Side-chain replacements in a minibinder against a DUF2551 protein

The target is a DUF2551 domain-containing protein from Euryarchaeota, with this sequence: MRSPHEIKAVIEGRLRMYLSRDQTGVRHAMLKLFLKIKTLTIAKICELLNRRFKISYHSVAAMVGIIASRIGILHVMKNKEGTHSVYQIKEQYADLVAGIVGAV

Its site is mostly helical, mixing nonpolar side chains with several arginines. The 89-residue minibinder meets it with two helices and their connecting loop, and starts as: SPMKAALIQEGYELIEQSKQILEPLAEASFFDDSPESIKMMKSVLKVFDVLAKQEDILDSGDPSITVQDYKNVVKKLKKALATSKKLGQ

Co-folded model of the target and the binder:
Amino acid sequence: MRSPHEIKAVIEGRLRMYLSRDQTGVRHAMLKLFLKIKTLTIAKICELLNRRFKISYHSVAAMVGIIASRIGILHVMKNKEGTHSVYQIKEQYADLVAGIVGAV
Amino acid sequence: SPMKAALIQEGYELIEQSKQILEPLAEASFFDDSPESIKMMKSVLKVFDVLAKQEDILDSGDPSITVQDYKNVVKKLKKALATSKKLGQ
């Protein structure tokens, strides 16, 4: 059984590994969006990232899936109509993510 | 409970084994819009989702979780590892 401190340390390791492979800056930019905007869809993330990056909808969906499931820092919800997934950073990890992303 | 603790530890070990197989597959398929890479990434993400859900149960510390519940978690994680190995071939 892991304590909250141990879980945070595991999440930190996952985040650092993920960002260590960010050759274009798009992974940092994705995480910064989740810090600035409480609730995001794949479509909105794609719109915002394409202001700076050339990235397909599929790649954005894959990145969000990795962040949600491999790293484990996102709540995955449905919109009111149940038609789209909506993503939000888990509150307990927001400060951790901000610290790591800010260290660029 | 010594039995619960052993099952929880086995669960974490199975998760790490699966992640070590899946991580390079995800990286190799990332930013590749070919049908083969899209299919691989979808399969990898499905397994990561299973791992994350079982990890949440292992992390919860909920005393109402029974020995049988942890045995079921381990069973699902063994299946996820088998799937991971198949994808890695």

All structures and outcomes here are computed, with nothing measured at the bench. Each variant alters the best binder so far, the incumbent, and is compared with it.

The first variant has arginine in place of Glu27, glutamate in place of Asp33 and arginine in place of Leu58. On the target, the originals respectively pair with Arg21 and Arg27, hydrogen-bond to Ser56 and graze Met1. Predicted binding is far weaker. No reliable pose emerges; repulsion between arginines is a plausible but unisolated cause.

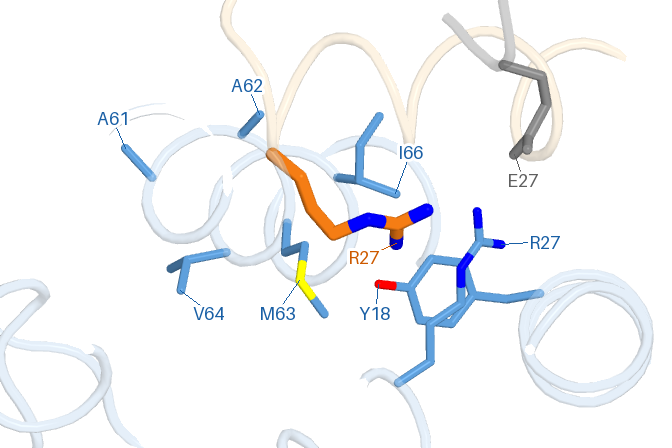
Arginine (orange) in place of Glu27 (gray), overlaid on the earlier pose, with target residues including Tyr18 and Arg27 in blue. The close-ups each come from a single predicted structure, whose polar contacts are dashed; the text counts only contacts that most of the models share.

Phenylalanine goes in place of Lys19, a first-helix residue near the like-charged target Arg14. This variant is predicted to bind far more tightly and becomes the incumbent. The ring rests against target Arg70, and relief of charge repulsion probably helps.

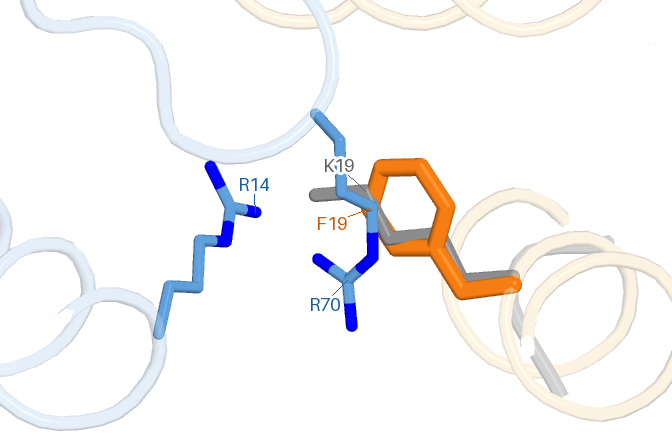
Phenylalanine in place of Lys19, with target Arg14 and Arg70.

On the second helix, glutamine stands in place of Asp49, which only brushes target Ser69. By the model, binding is much less likely. The pose becomes uncertain, which so marginal a contact does not explain.

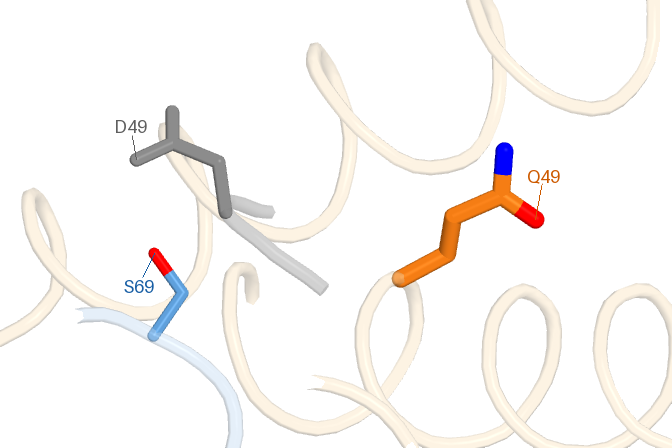
Glutamine in place of Asp49, overlaid on the earlier pose, with target Ser69.

Valine in place of Ile38 shortens a second-helix side chain lying against target His58. Predicted binding is about the same, and isoleucine stays. Valine still reaches His58, so the extra carbon seems dispensable.

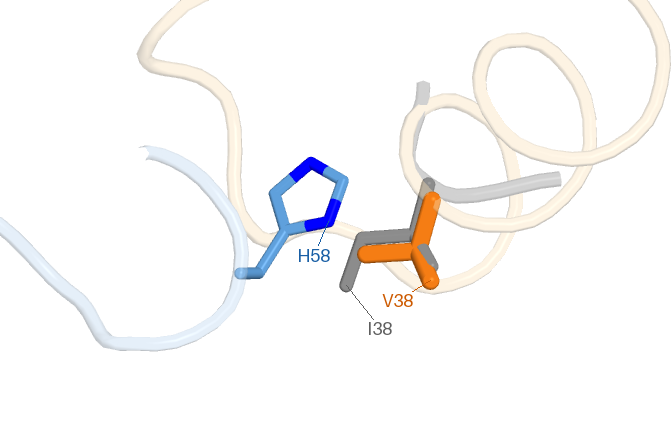
Valine in place of Ile38, with target His58.

Next come leucine in place of Phe19, lysine in place of Leu45 and glutamate in place of Leu58. Phe19 touches target Arg70, Leu45 covers target Gly65 and Ile66, and Leu58 grazes target Met1. The combination is predicted to bind far more weakly. The pose shifts, leaving Leu19 on Arg70, Lys45 on target Ala61 and Glu58 just reaching target Arg2. A charge on the nonpolar patch may contribute.

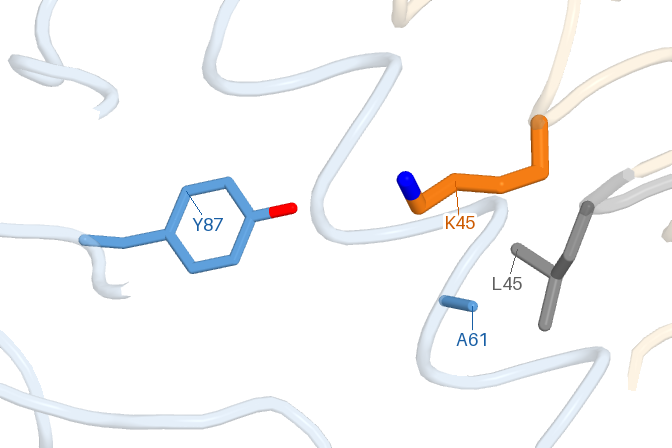
Lysine in place of Leu45, with target Ala61 and Tyr87 and the old binder overlaid on the new pose.

Glutamate goes in place of Phe48, which leans on target Arg70 from the second helix. Tighter binding is predicted, and Glu48 joins Phe19 in the incumbent. It keeps the packing, adding a salt bridge to Arg70 and a hydrogen bond to target Ser69. These polar contacts probably help, although binder Glu23 and Glu27 lose their bridges to target Arg70 and Arg21, respectively.

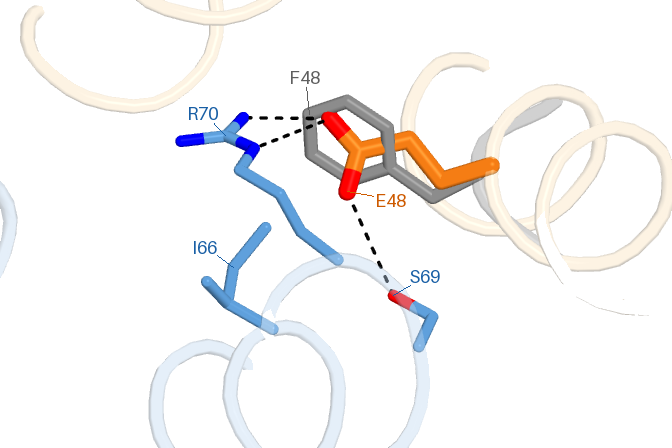
Glutamate in place of Phe48, with target Ile66, Ser69 and Arg70.

Tyrosine in place of Phe19 adds a hydroxyl to a ring now touching target Arg14 and Arg70. Modelled binding hardly changes, so phenylalanine remains. Both contacts persist, and the hydroxyl apparently adds little.

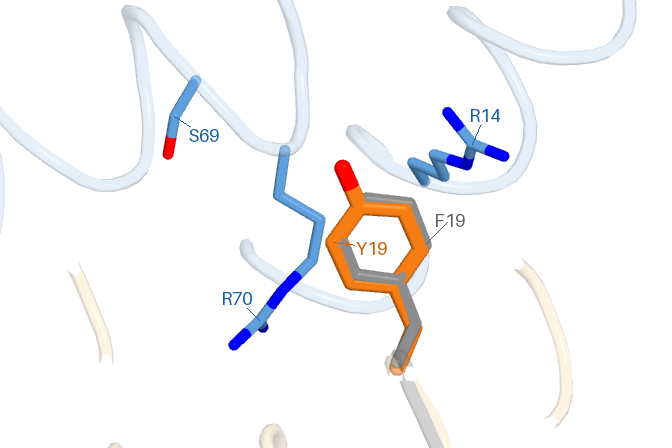
Tyrosine in place of Phe19, with target Arg14, Ser69 and Arg70.

Another variant carries aspartate in place of Leu22, valine in place of Ser37 and tryptophan in place of Glu48. Leu22 and Ser37 skim target Arg70 and His58, respectively, while Glu48 bonds to target Ser69 and Arg70. The model finds binding far less likely. It cannot settle on a pose; tryptophan cannot supply the salt bridge, but any of the replacements could be responsible.

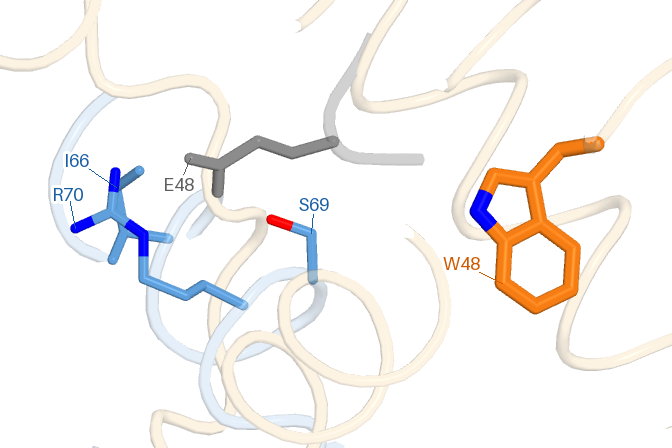
Tryptophan in place of Glu48, overlaid on the earlier pose, with target Ile66, Ser69 and Arg70.

On the first helix, tyrosine stands in place of Glu23, which pairs with target Arg21 and touches target Arg70. Predicted binding weakens sharply. No dependable pose remains, perhaps because these arginines favor an acid over a bulky neutral ring.

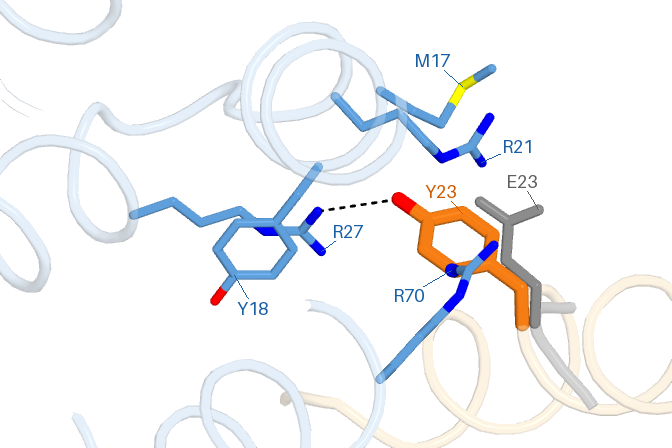
Tyrosine in place of Glu23, with target residues including Arg21 and Arg70.

Asparagine in place of Asp32 comes with tyrosine in place of Glu48 and arginine in place of Asp49. Loop residue Asp32 has a backbone hydrogen bond with target His58, Glu48 bonds to target Ser69 and Arg70, and Asp49 brushes Ser69. Expected binding is about level, and the incumbent stays. Asn32 loses steady contact, Tyr48 lies against Arg70 and Arg49 still skims Ser69. Binder Glu23 and Glu27 regain their lost salt bridges, possibly compensating.

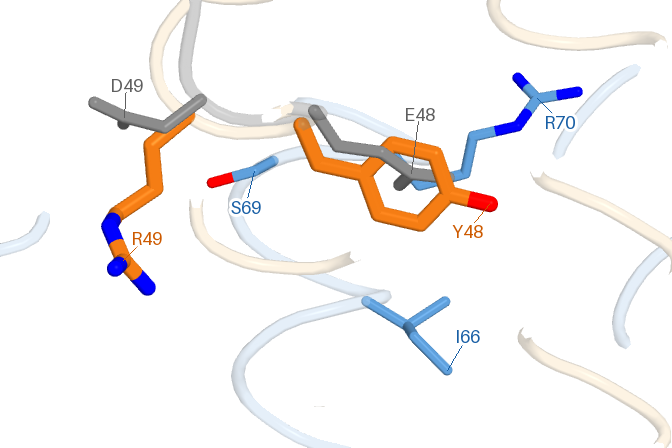
Tyrosine in place of Glu48 and arginine in place of Asp49, with target Ile66, Ser69 and Arg70.

Tryptophan goes in place of Ser37, which scarcely reaches target His58 from the second helix. This variant is predicted to bind much more weakly. The ring meets target His58 and Ala62, but binder Ser29 loses its backbone hydrogen bond with His58, and binder Phe30 leaves target Tyr18 and Arg27. The bulk may displace the end of the first helix.

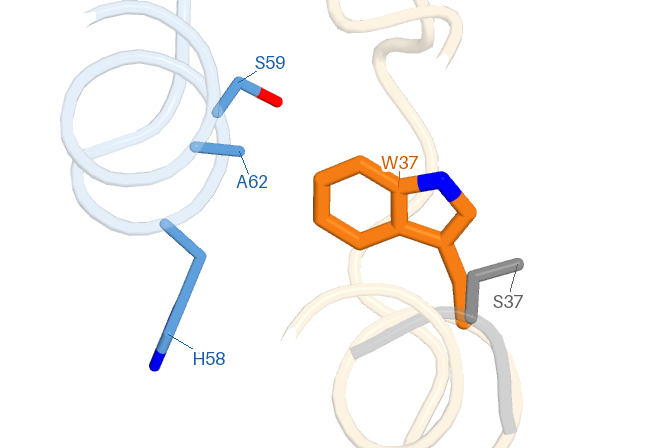
Tryptophan in place of Ser37, with target His58, Ser59 and Ala62.

Aspartate in place of Glu27 shortens a first-helix acid that touches target Arg21 and pairs with target Arg27. Binding is far less likely, by the model. Aspartate bridges both arginines, yet the same Ser29 and Phe30 contacts disappear. Its shorter reach may pull the helix out of position.

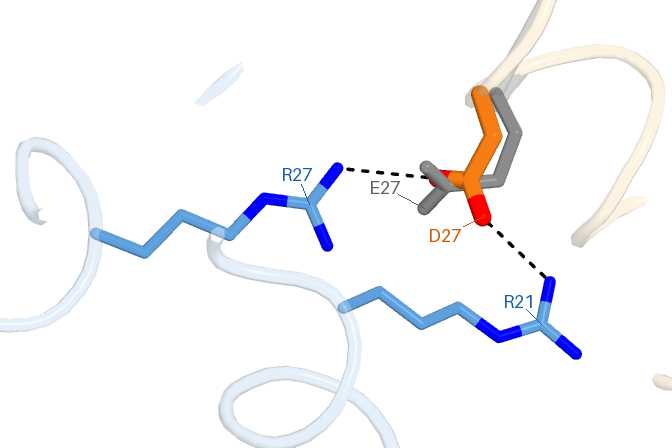
Aspartate in place of Glu27, with target Arg21 and Arg27.

The next variant has aspartate in place of Ala26, threonine in place of Asp33 and tyrosine in place of Ile38. On the target, the alanine grazes Ile66 and Arg70, Asp33 bonds to Ser56, and Ile38 touches His58. Predicted binding is much weaker. Asp26 meets Ile66 and pairs with Arg70, Tyr38 keeps His58, and Thr33 loses steady contact. Those Ser29 and Phe30 contacts vanish again, possibly through crowding, though no replacement is isolated.

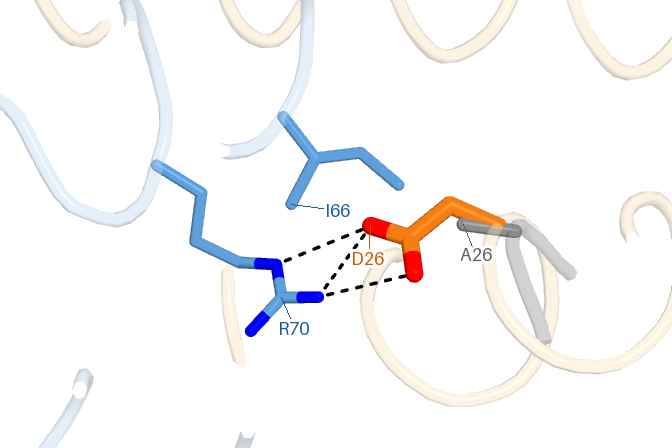
Aspartate in place of Ala26, with target Ile66 and Arg70.

Threonine stands in place of Asp32, the loop's backbone partner for target His58. The variant is predicted to bind more weakly. That bond goes, as does Ser29's, and binder Phe30 leaves target Tyr18 and Ala62. The Asn32 combination tolerates losing both bonds, so threonine's branched shape may disturb the loop more widely.

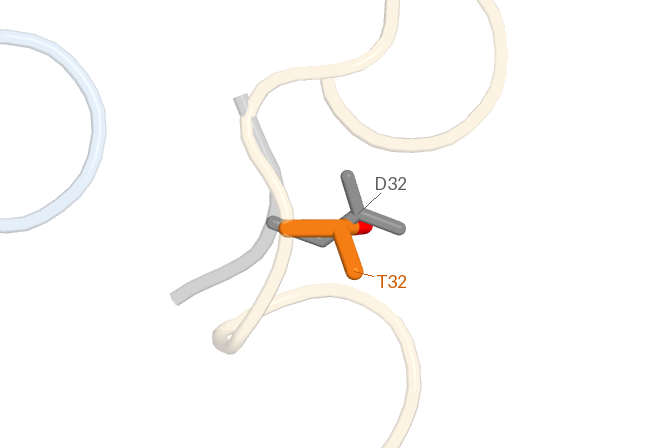
Threonine in place of Asp32, with no target residue close enough to draw.

Tryptophan in place of Tyr12 enlarges a first-helix ring resting on target Arg2. The model makes binding far less likely. The binder has no trustworthy placement, suggesting that the larger ring may not fit.

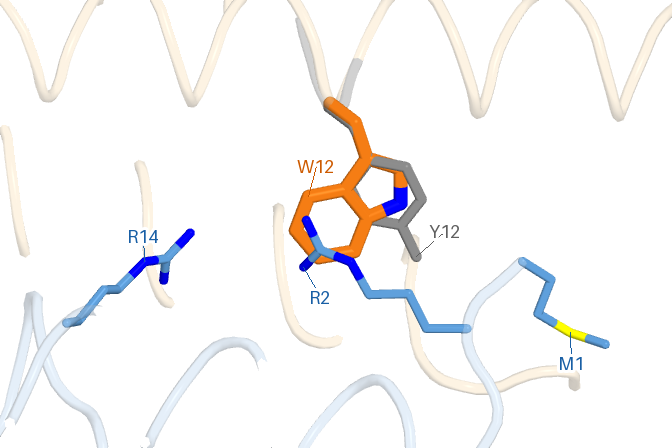
Tryptophan in place of Tyr12, overlaid on the earlier pose, with target Met1, Arg2 and Arg14.

One turn along, tryptophan goes in place of Ile15, which brushes target Arg14. Much weaker binding is predicted. The ring settles on Arg14, while binder Phe19, Ser29 and Phe30 lose contacts with target Arg14, His58 and Tyr18, respectively. The new packing seems to cost the wider fit.

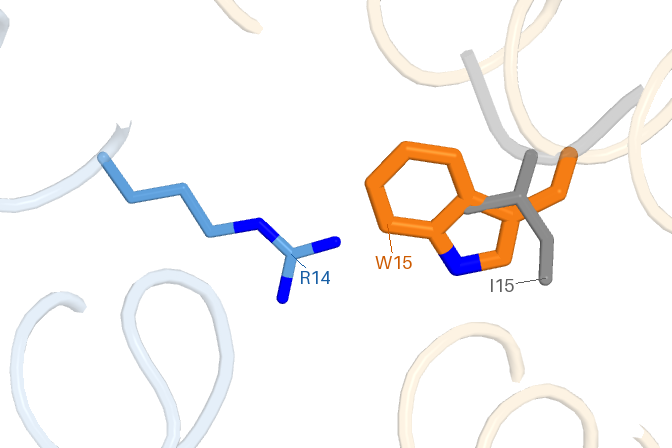
Tryptophan in place of Ile15, with target Arg14.

Arginine in place of Tyr12 accompanies tyrosine in place of Phe30 and tryptophan in place of Glu55. Tyr12 touches target Arg2, Phe30 nestles among target Tyr18, Arg27, Ala62, Met63 and Ile66, and Glu55 pairs with target Arg2 and Arg14. Modelled binding is far weaker. No pose is convincing; adding a positive charge and removing an acid near Arg2 may contribute.

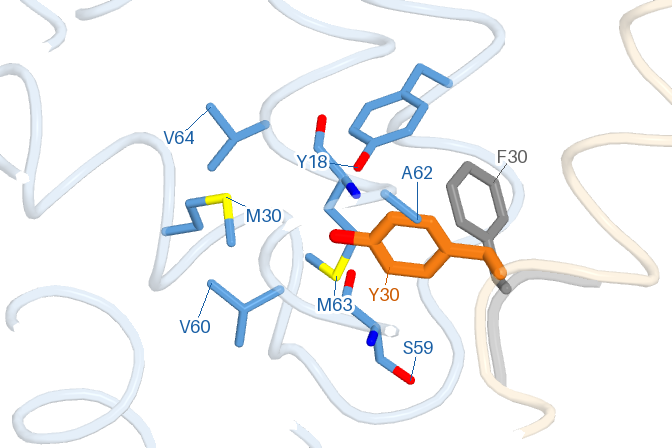
Tyrosine in place of Phe30, overlaid on the earlier pose, with target residues including Tyr18, Ala62 and Met63.

Another variant combines aspartate in place of Glu23, glutamate in place of Phe30 and tyrosine in place of Glu48. Glu23 contacts target Arg21 and Arg70, Phe30 occupies the pocket just described, and Glu48 bonds to target Ser69 and Arg70. It is predicted to bind more tightly, and all three replacements enter the incumbent. Asp23 pairs with Arg70, and Tyr48 lies against that arginine. Glu30 still touches target Met63 and Ile66, while hydrogen-bonding to target Tyr18, bridging to target Arg27 and making backbone hydrogen bonds with target His58 and Ser59. Satisfying the pocket's polar groups may help, but the credit belongs to the set.

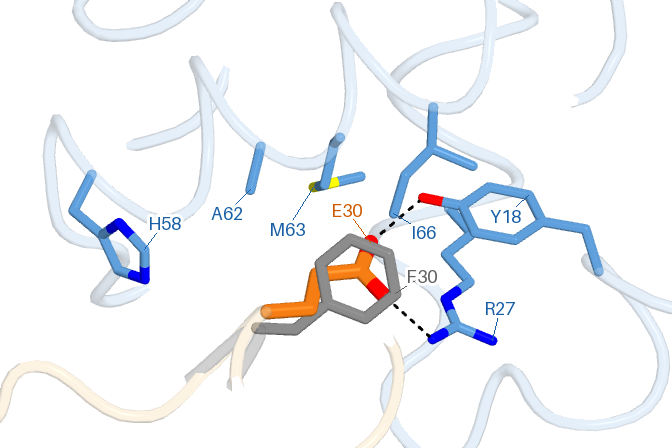
Glutamate in place of Phe30, with target residues including Tyr18, Arg27 and Met63.

Valine in place of Phe19 comes with glutamate in place of Asp32 and arginine in place of Ala52. The originals contact target Arg70, His58 and Ser69, respectively. Predicted binding is essentially unchanged, and the incumbent stands. All those contacts survive. Arg52 also hydrogen-bonds to the Ser69 backbone and touches target Gly72, gains perhaps offset by repulsion from target Arg14.

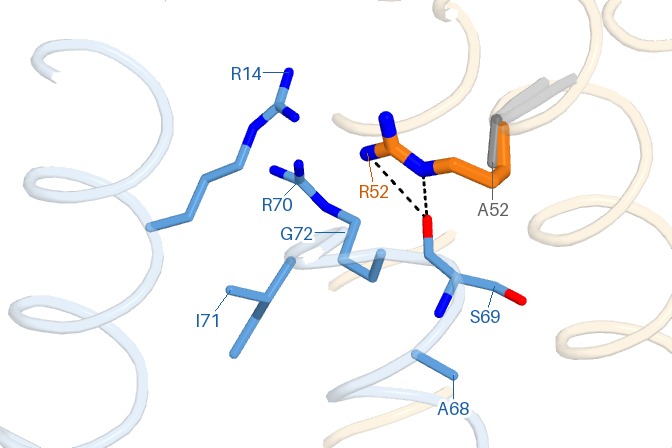
Arginine in place of Ala52, with target residues including Arg14, Ser69 and Gly72.

The best design carries Phe19, Asp23, Glu30 and Tyr48. Its interface is confidently modelled, and it is predicted to bind far more tightly than the start: SPMKAALIQEGYELIEQSFQILDPLAEASEFDDSPESIKMMKSVLKVYDVLAKQEDILDSGDPSITVQDYKNVVKKLKKALATSKKLGQ

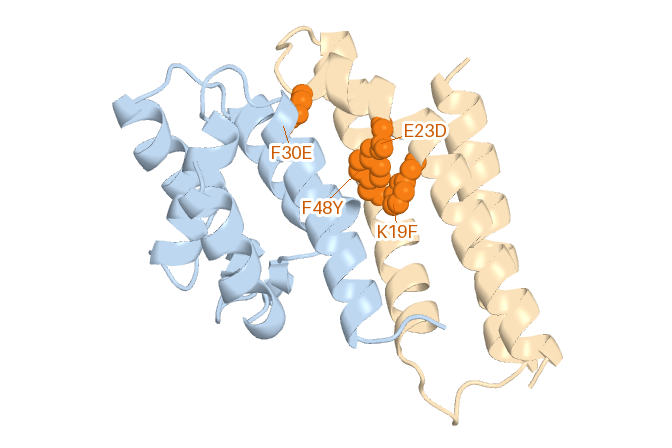
The final complex, with the target pale blue, the binder pale orange and side chains that differ from the start as orange spheres.

The predictions favor well-placed acids facing the target's arginines: binder Asp23 at Arg70, Glu27 and Glu30 at Arg27, Glu55 at Arg2 and Arg14, and Asp59 at Arg2. Reach matters, with glutamate preferred at binder position 27, and the gain from Asp23, Glu30 and Tyr48 is shown only as a set. Binder position 19 favors an uncharged side chain, apparently not necessarily a ring. Binder Ile38, Met41 and Leu45 give nonpolar cover from target His58 to Ile66, Phe31 covers target Val26 and Met63, and Tyr12 and Tyr48 rest on target Arg2 and Arg70, respectively.

The predictions disfavor lysine at binder position 19, tryptophan at 12, 15 or 37, tyrosine at 23, threonine at 32, glutamine at 49 and, less certainly, a charge at 45. They favor keeping binder residues 29 to 33 seated against target Tyr18, Ser56, His58 and Ser59 over adding contacts that unsettle that stretch.